Client: How does a binder grip a surface where charged side chains, which favor water, lie beside aromatic and aliphatic ones? The target is holo-[acyl-carrier-protein] synthase from Lachnospiraceae, and the binder is a helical minibinder of 89 residues.

Target sequence: MENNTAIYGVGTDLVEIARVKKAIEKNEHFLHRYYSKREQELIQQRGHRMAACAASNFAGKEAVAKAFGTGISGKVRMEQIEILRRKNGAPYVELTEDTLAYAREHYIGAIHISLTDTDSLAMAYAIAEHSAEHTDD

Starting binder: HKLTKEEIMELMDDFIDELLQKQVDIAKAQGKTDYSDFLNNVELHDDIHEFFVDLIEKLEGDISDEEEDKMFKAVQEIFIKKKEEFKKQ

Predicted starting complex, target first:
């Protein structure tokens, strides 16, 4: 049972796509205030699926923060949790700045994420691994 | 009536208190003792951002995009600090 790949935490989140669509349409600053530059590029490239992608990324950020046990907090920030896509479309997480430092300080290792959506809801599920070192006597 | 930056920040502080108290009240009415889902949702972020934008339209004087972004980051700091306070209720 005990090993150095134990689960640090898990988190889930649901986001209404229509709310994110409304936010993006009402104010052009919404994207750069809540998403990294790389995420903005990803979202902008999705055409009619832009709102669904933004909602999925929003849910992803919240799920990761919940997996850390904090939610979005002083050191765990929305724009510092990047939800990106590999060439094959699979989502992955990168942390930056204070949020990366927080994860290192708290021995949070690999972060796994899964995203899914309906016409109306975006859902994310995140698992954070514990990166605790083995210490031999 | 035009607003100063200080007045905008005070209004944002009050608005965030009201939003968070409403979410805690909703959670308590449902018998919840963990408020995380009620304090971490897109609706709160959208409402906060929308109100900030509305108040900035009433700002006396001009503001650059960079300065406006800096003000909004300060609003986000208020929101984050208050979430921690409201989680303890």
């Amino acid at each position: 049972m005990e090993n150095n790949t134990a689960i640090y935490g898990v988190g889930t989140d649901l986001v209404e796509i229509a709310r994110v669509k409304k936010a993006i349409e009402k104010n052009e600053h919404f994207l750069h205030r809540y998403y990294s530059k790389r995420e903005q590029e990803l979202i902008q490239q999705r055409g009619h699926r832009m709102a669904a992608c933004a909602a999925s990324n929003f849910a992803g950020k919240e799920a990761v923060a919940k997996a850390f046990g904090t939610g979005i907090s002083g050191k765990v920030r929305m724009e510092q949790i990047e939800i990106l896509r590999r060439k094959n479309g699979a989502p992955y997480v990168e942390l930056t700045e204070d949020t990366l430092a927080y994860a290192r300080e708290h021995y949070i290792g690999a972060i796994h994420i899964s995203l899914t959506d309906t016409d109306s809801l975006a859902m994310a599920y995140a698992i954070a691994e514990h990166s605790a070192e083995h210490t031999d006597d | 009536h035009k607003l100063t930056k200080e007045e905008i920040m005070e209004l944002m502080d009050d608005f965030i208190d009201e939003l968070l108290q409403k979410q805690v009240d909703i959670a308590k009415a449902q018998g919840k003792t963990d408020y995380s889902d009620f304090l971490n949702n897109v609706e709160l972020h959208d409402d906060i951002h929308e109100f900030f934008v509305d108040l900035i339209e009433k700002l006396e004087g001009d503001i650059s995009d960079e300065e406006e972004d800096k003000m909004f980051k300060a609003v986000q700091e208020i929101f984050i600090k208050k979430k921690e306070e409201f989680k303890k209720q």

Consultant: It has to balance burying nonpolar surface against the cost of stripping water from charges. All the structures and binding outcomes here are computed, not measured.

Client: What comes of mutating the binder's Glu50 to Gln, Lys83 to Arg and Lys87 to Ser?

Consultant: The set is predicted to be neutral, so the start remains the working design. Gln50 still rests against target Lys26, and Arg83 keeps the hydrogen bond to target Ile72's backbone. Ser87 loses the bond to target Thr70's backbone, while binder Asn40 gains one to target Glu62.

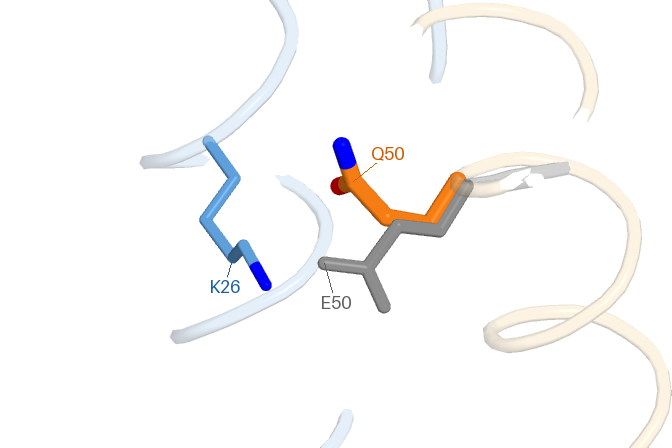
Glu50 to Gln near target Lys26, with the old side chain gray, the new one orange and target residues blue. The close-ups each come from a single predicted structure, whose polar contacts are dashed; the text counts only contacts that most of the models share.

Client: And Val42 to Pro, Glu43 to Gln and Asp69 to Phe?

Consultant: That design ranks lower, with no reliable placement on the target. In the working design, Val42 touches target Val15 and Phe58, Glu43 lies against target Arg19, and Asp69 pairs with target Arg33. Proline may disturb helix 2, or the lost charges may matter.

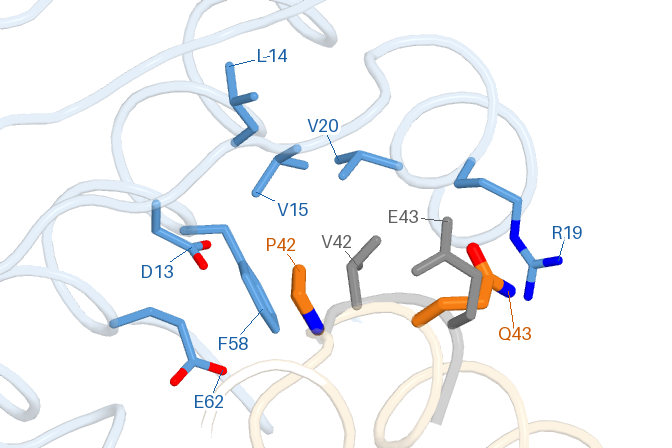
Val42 to Pro and Glu43 to Gln, overlaid on the earlier pose near target Val15, Arg19 and Phe58.

Client: What about Val42 to Ile, Glu43 to Asn and Asp47 to Ile?

Consultant: It comes out behind in the prediction, and its pose is uncertain. Helix 2 gives up acids beside target Arg19, including Asp47's salt bridge, though the bulkier Ile42 could also contribute.

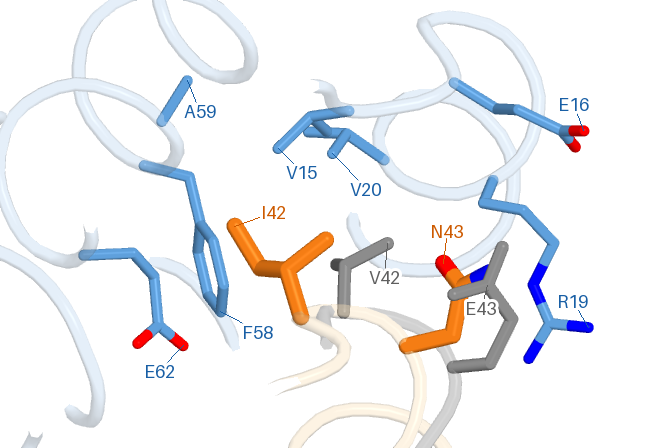
Glu43 to Asn and Val42 to Ile, overlaid on the earlier pose near target Val15, Glu16 and Arg19.

Client: His45 to Ile, Glu68 to Asp and Ile80 to Thr?

Consultant: This is a poorer predicted binder, without a dependable pose. Originally, His45 sits against target Tyr34 and Phe58, Glu68 pairs with target Arg33, and Ile80 meets target Ser73 and Arg77. The replacements may not reach as well.

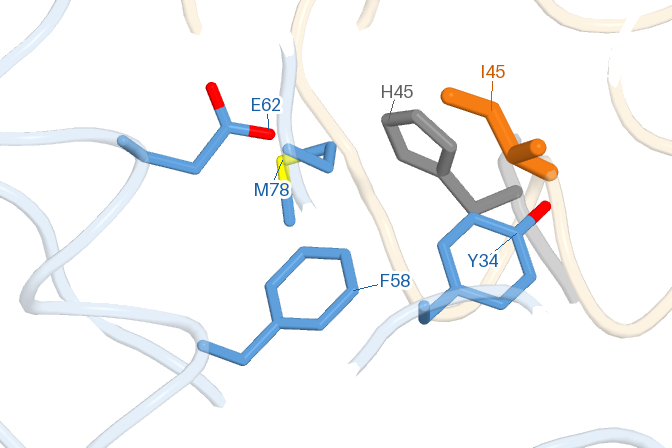
His45 to Ile, overlaid on the earlier pose near target Tyr34 and Phe58.

Client: How do Asp47 to Ala, Phe72 to Tyr and Lys83 to Arg fare?

Consultant: They are predicted to weaken binding, and the new contacts are unclear. Alanine cannot keep the salt bridge to target Arg19, and tyrosine adds a hydroxyl where Phe72 meets target Arg33 and Tyr34. Arg83 also appears in the neutral design, making it a less likely cause.

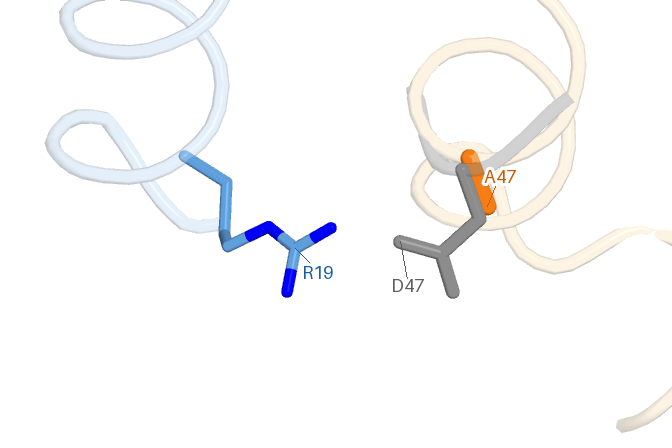
Asp47 to Ala, overlaid on the earlier pose near target Arg19.

Client: Glu50 to Asp, Gln76 to Val and Glu77 to Leu?

Consultant: The design ranks lower and has no well-defined pose. Leucine cannot replace Glu77's salt bridge with target Arg77, and Asp50 has less reach toward target Lys26. Gln76 only grazes the target, but valine's branching may strain helix 3.

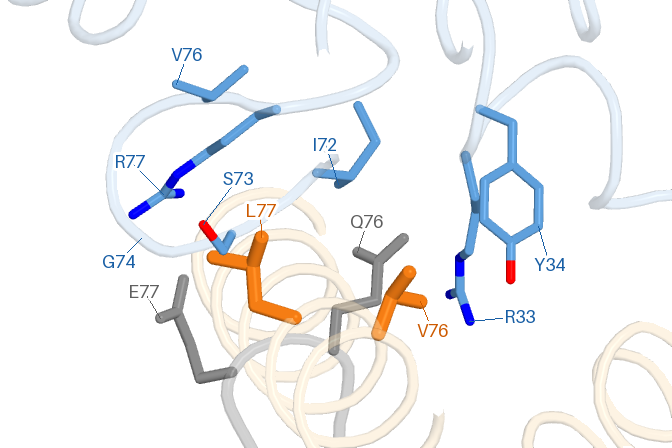
Glu77 to Leu and Gln76 to Val near target Arg33, Tyr34 and Arg77.

Client: What about Asp46 to Ala, Glu68 to Phe and Phe72 to Tyr?

Consultant: Together they are predicted to be deleterious, leaving the placement unresolved. They remove acids that pair with target Arg19 and Arg33 and alter the ring against target Tyr34. Any of these could be responsible.

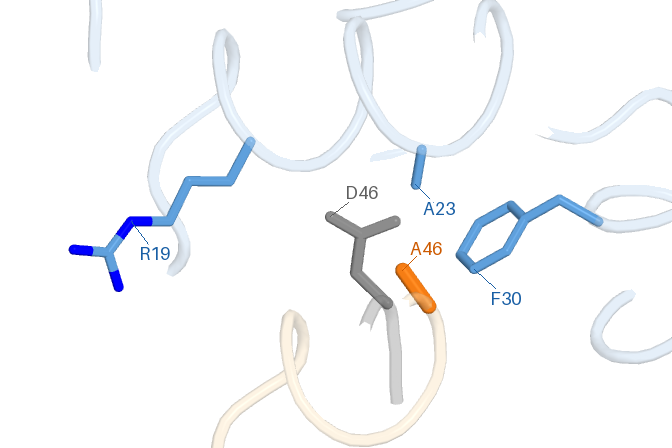
Asp46 to Ala near target Arg19, Ala23 and Phe30.

Client: And Ile80 to Phe?

Consultant: It comes out far ahead in the prediction and becomes the working design. From helix 3, isoleucine touches target Ser73 and Arg77, whereas phenylalanine lies across target Ile72, Ser73 and Gly74. The broad ring probably covers this loop better, since glycine leaves the backbone accessible. Binder His45 also gains contact with target Ile72.

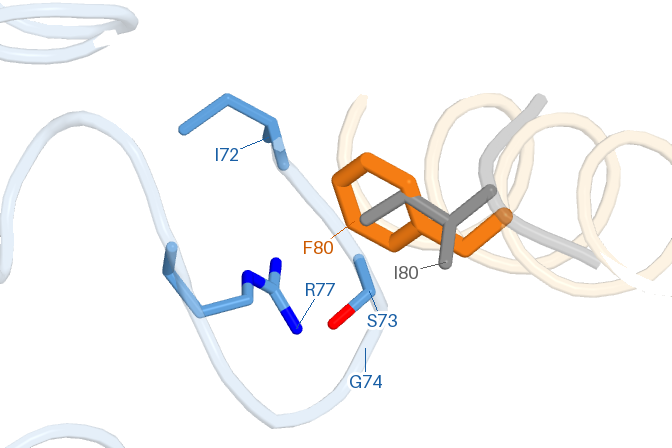
Ile80 to Phe near target Ile72, Ser73, Gly74 and Arg77.

Client: From there, Asn40 to Thr, Phe52 to Lys and Val53 to Glu?

Consultant: That ranks far lower, with no trustworthy pose. Asn40, in a loop, otherwise contacts target Lys66 and Gly71, and Val53 meets target Asn27. Phe52 hardly reaches the target, so a charge there might instead upset the binder's own packing.

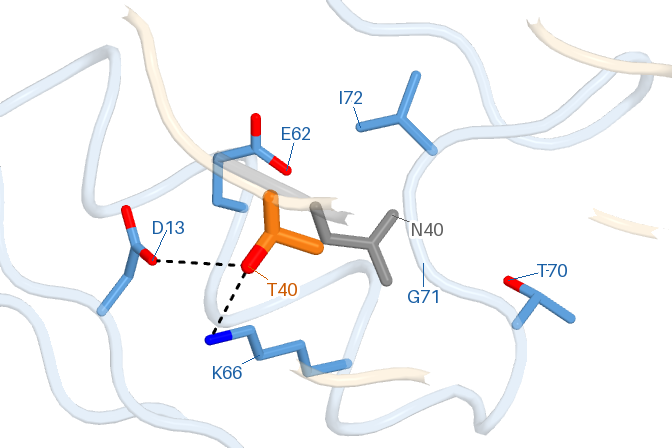
Asn40 to Thr near target Lys66 and Gly71.

Client: Gln76 to Leu alone?

Consultant: It is a much poorer predicted binder and cannot be placed reliably. Gln76 only brushes target Tyr34 and Arg77, so the contacts don't explain the drop.

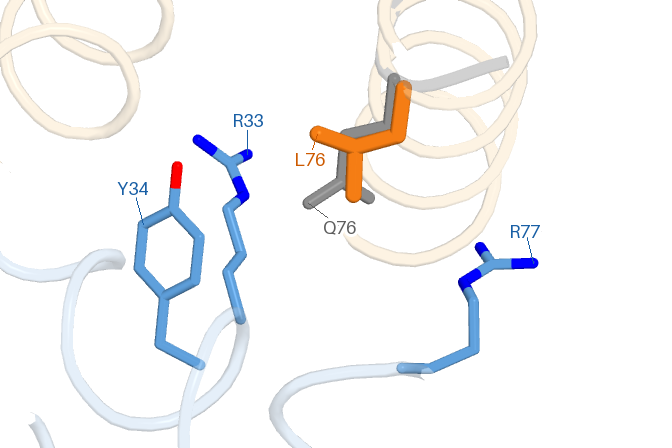
Gln76 to Leu near target Arg33, Tyr34 and Arg77.

Client: What about Ile26 to Glu, Asp46 to Leu and Gln76 to Leu?

Consultant: The combination is predicted to strengthen binding greatly, and all three enter the working design. Asp46 forms a salt bridge with target Arg19; Leu46 instead nestles among target Arg19, Val20, Phe30 and Phe58. Binder Glu50 switches from target Lys26 to Arg19, and binder His45 and Asp65 gain hydrogen bonds to target Tyr34 and His29, respectively.

Filling that nonpolar patch while another acid pairs with the arginine is a plausible explanation, since Glu26 makes no lasting contact and Leu76 scarcely any. Still, no design isolates Leu46.

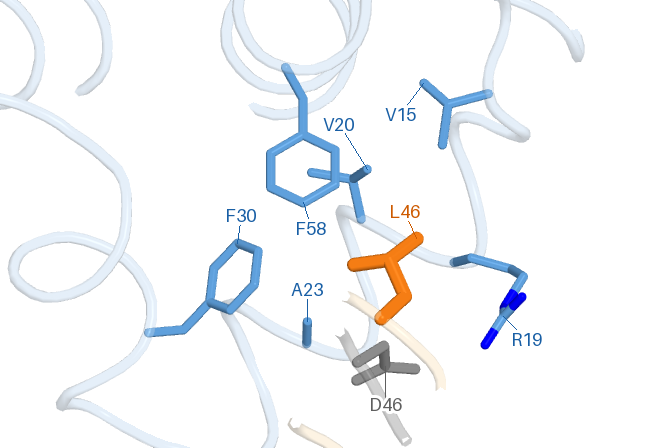
Asp46 to Leu near target Arg19, Val20, Phe30 and Phe58.

Client: Leu46 to Asp, His49 to Arg and Phe80 to Ile?

Consultant: This falls far behind in the prediction, and its pose is doubtful. It gives up the leucine on the nonpolar patch and the ring on the target loop. It also replaces His49, which fits against target Asn27, Phe30 and Tyr34, so the loss cannot be apportioned.

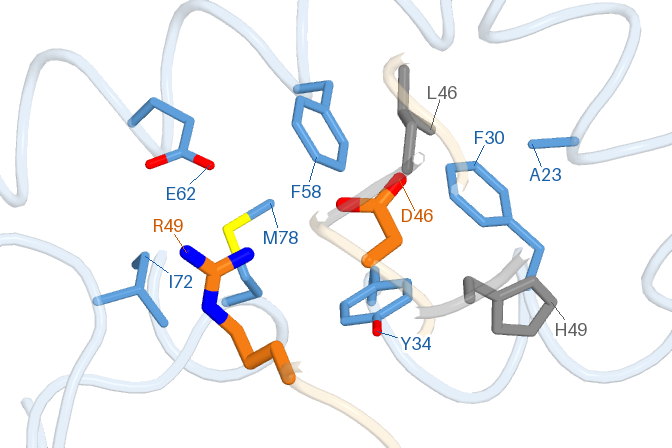
Leu46 to Asp and His49 to Arg near target Phe30, Tyr34 and Phe58.

Client: How does His45 to Ile do by itself?

Consultant: It is predicted to be strongly deleterious. Isoleucine still touches target Tyr34 and Ile72 and adds Met78, but loses the hydrogen bonds to Tyr34 and the contact with Phe58. Binder His49 also loses its hydrogen bond to target Arg33. Histidine's flat, polar ring seems to supply something hydrophobic bulk cannot.

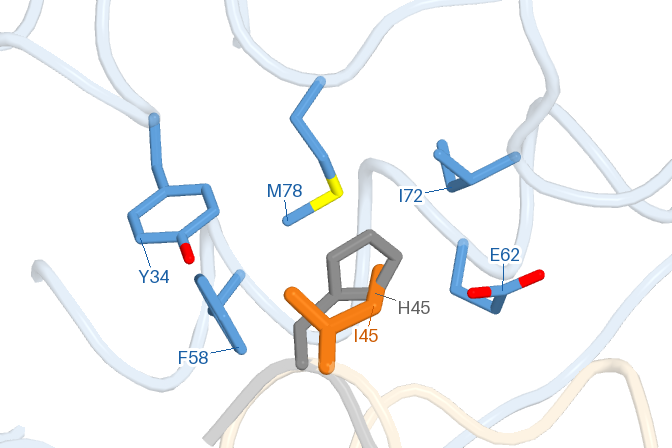
His45 to Ile near target Tyr34, Phe58, Ile72 and Met78.

Client: Asn40 to Tyr, His49 to Tyr and Glu50 to Asp?

Consultant: The design ranks lower. Both tyrosines form hydrogen bonds to the target backbone, Tyr40 at Thr70 and Tyr49 at Asn27 and Phe30. However, His49's bond to target Arg33 disappears, the shorter Asp50 no longer pairs with target Arg19, and binder Leu46 loses target Val20. Those losses may outweigh the gains.

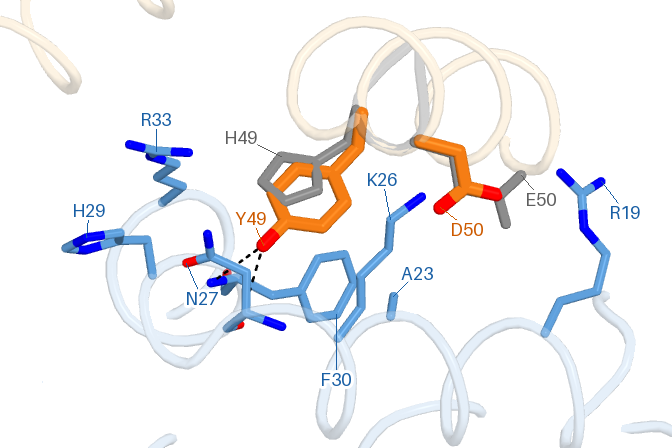
His49 to Tyr and Glu50 to Asp near target Arg19, Asn27, Phe30 and Arg33.

Client: And Phe72 to Asn, Phe80 to Asp and Lys87 to Trp?

Consultant: They are predicted to weaken binding sharply. Asn72 hydrogen-bonds to target Arg33 but lacks the ring's contact with target Tyr34. Asp80 only skims the loop that Phe80 covers, and Trp87 loses the bond to target Thr70's backbone. Helix 3 probably loses much of its grip.

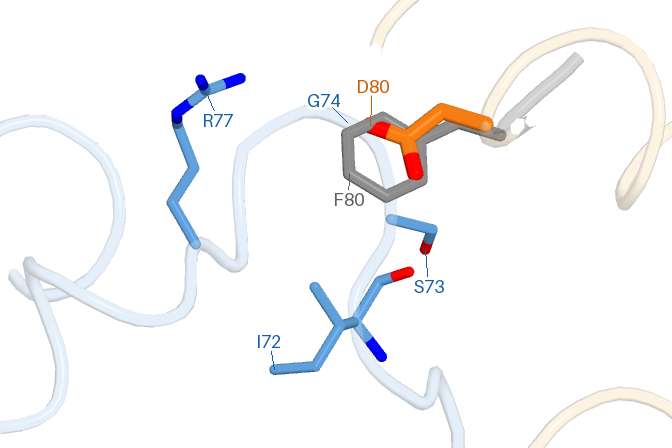
Phe80 to Asp near target Ile72, Ser73, Gly74 and Arg77.

Client: What about Phe72 to Asp?

Consultant: It comes out behind in the prediction. Aspartate gains a salt bridge with target Arg33 but loses target Tyr34, and binder His45 loses packing and a hydrogen bond to that tyrosine too. Binder Glu68 and Asp69 already pair with the arginine, so another acid probably adds less than the ring does.

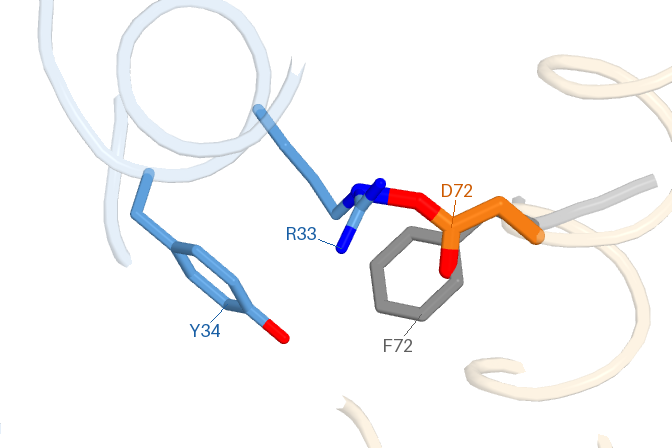
Phe72 to Asp near target Arg33 and Tyr34.

Client: Which design ranks highest overall?

Consultant: The one carrying Ile26 to Glu, Asp46 to Leu, Gln76 to Leu and Ile80 to Phe. It is a far better predicted binder than the start, with a confidently modelled interface.

Final binder: HKLTKEEIMELMDDFIDELLQKQVDEAKAQGKTDYSDFLNNVELHLDIHEFFVDLIEKLEGDISDEEEDKMFKAVLEIFFKKKEEFKKQ

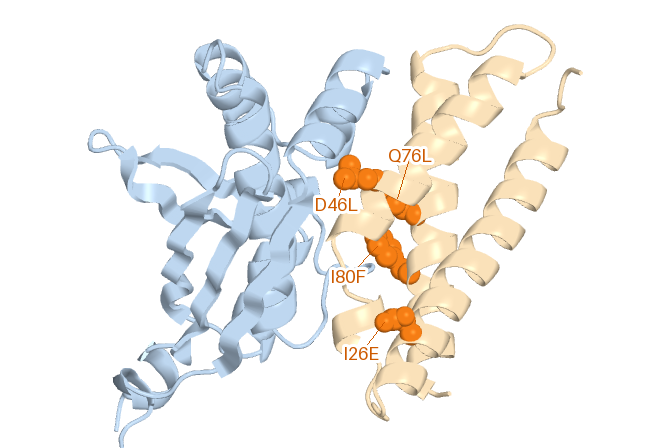
The final complex, with the target pale blue, the binder pale orange and side chains that differ from the start as orange spheres.

Client: So what does this target want from a binder?

Consultant: The predictions favor close nonpolar packing bordered by acids. Single mutations give the clearest support to phenylalanine at binder position 80 over the target's Ile72 to Gly74 loop, histidine at 45 bonding to target Tyr34, and phenylalanine at 72 against target Arg33 and Tyr34.

Combined mutations suggest leucine at binder position 46 against target Val20, Phe30 and Phe58, with Val42 and His49 retained nearby. They also favor binder acids at 47 and 50 for target Arg19, at 68 and 69 for target Arg33, and at 77 for target Arg77.

The predictions argue against trading the interface phenylalanines for small polar residues, even to gain a salt bridge, and against replacing His45 with isoleucine. Leu76 needs caution: it ranks far lower without Glu26 and Leu46, so its place in the best design doesn't show that it helps.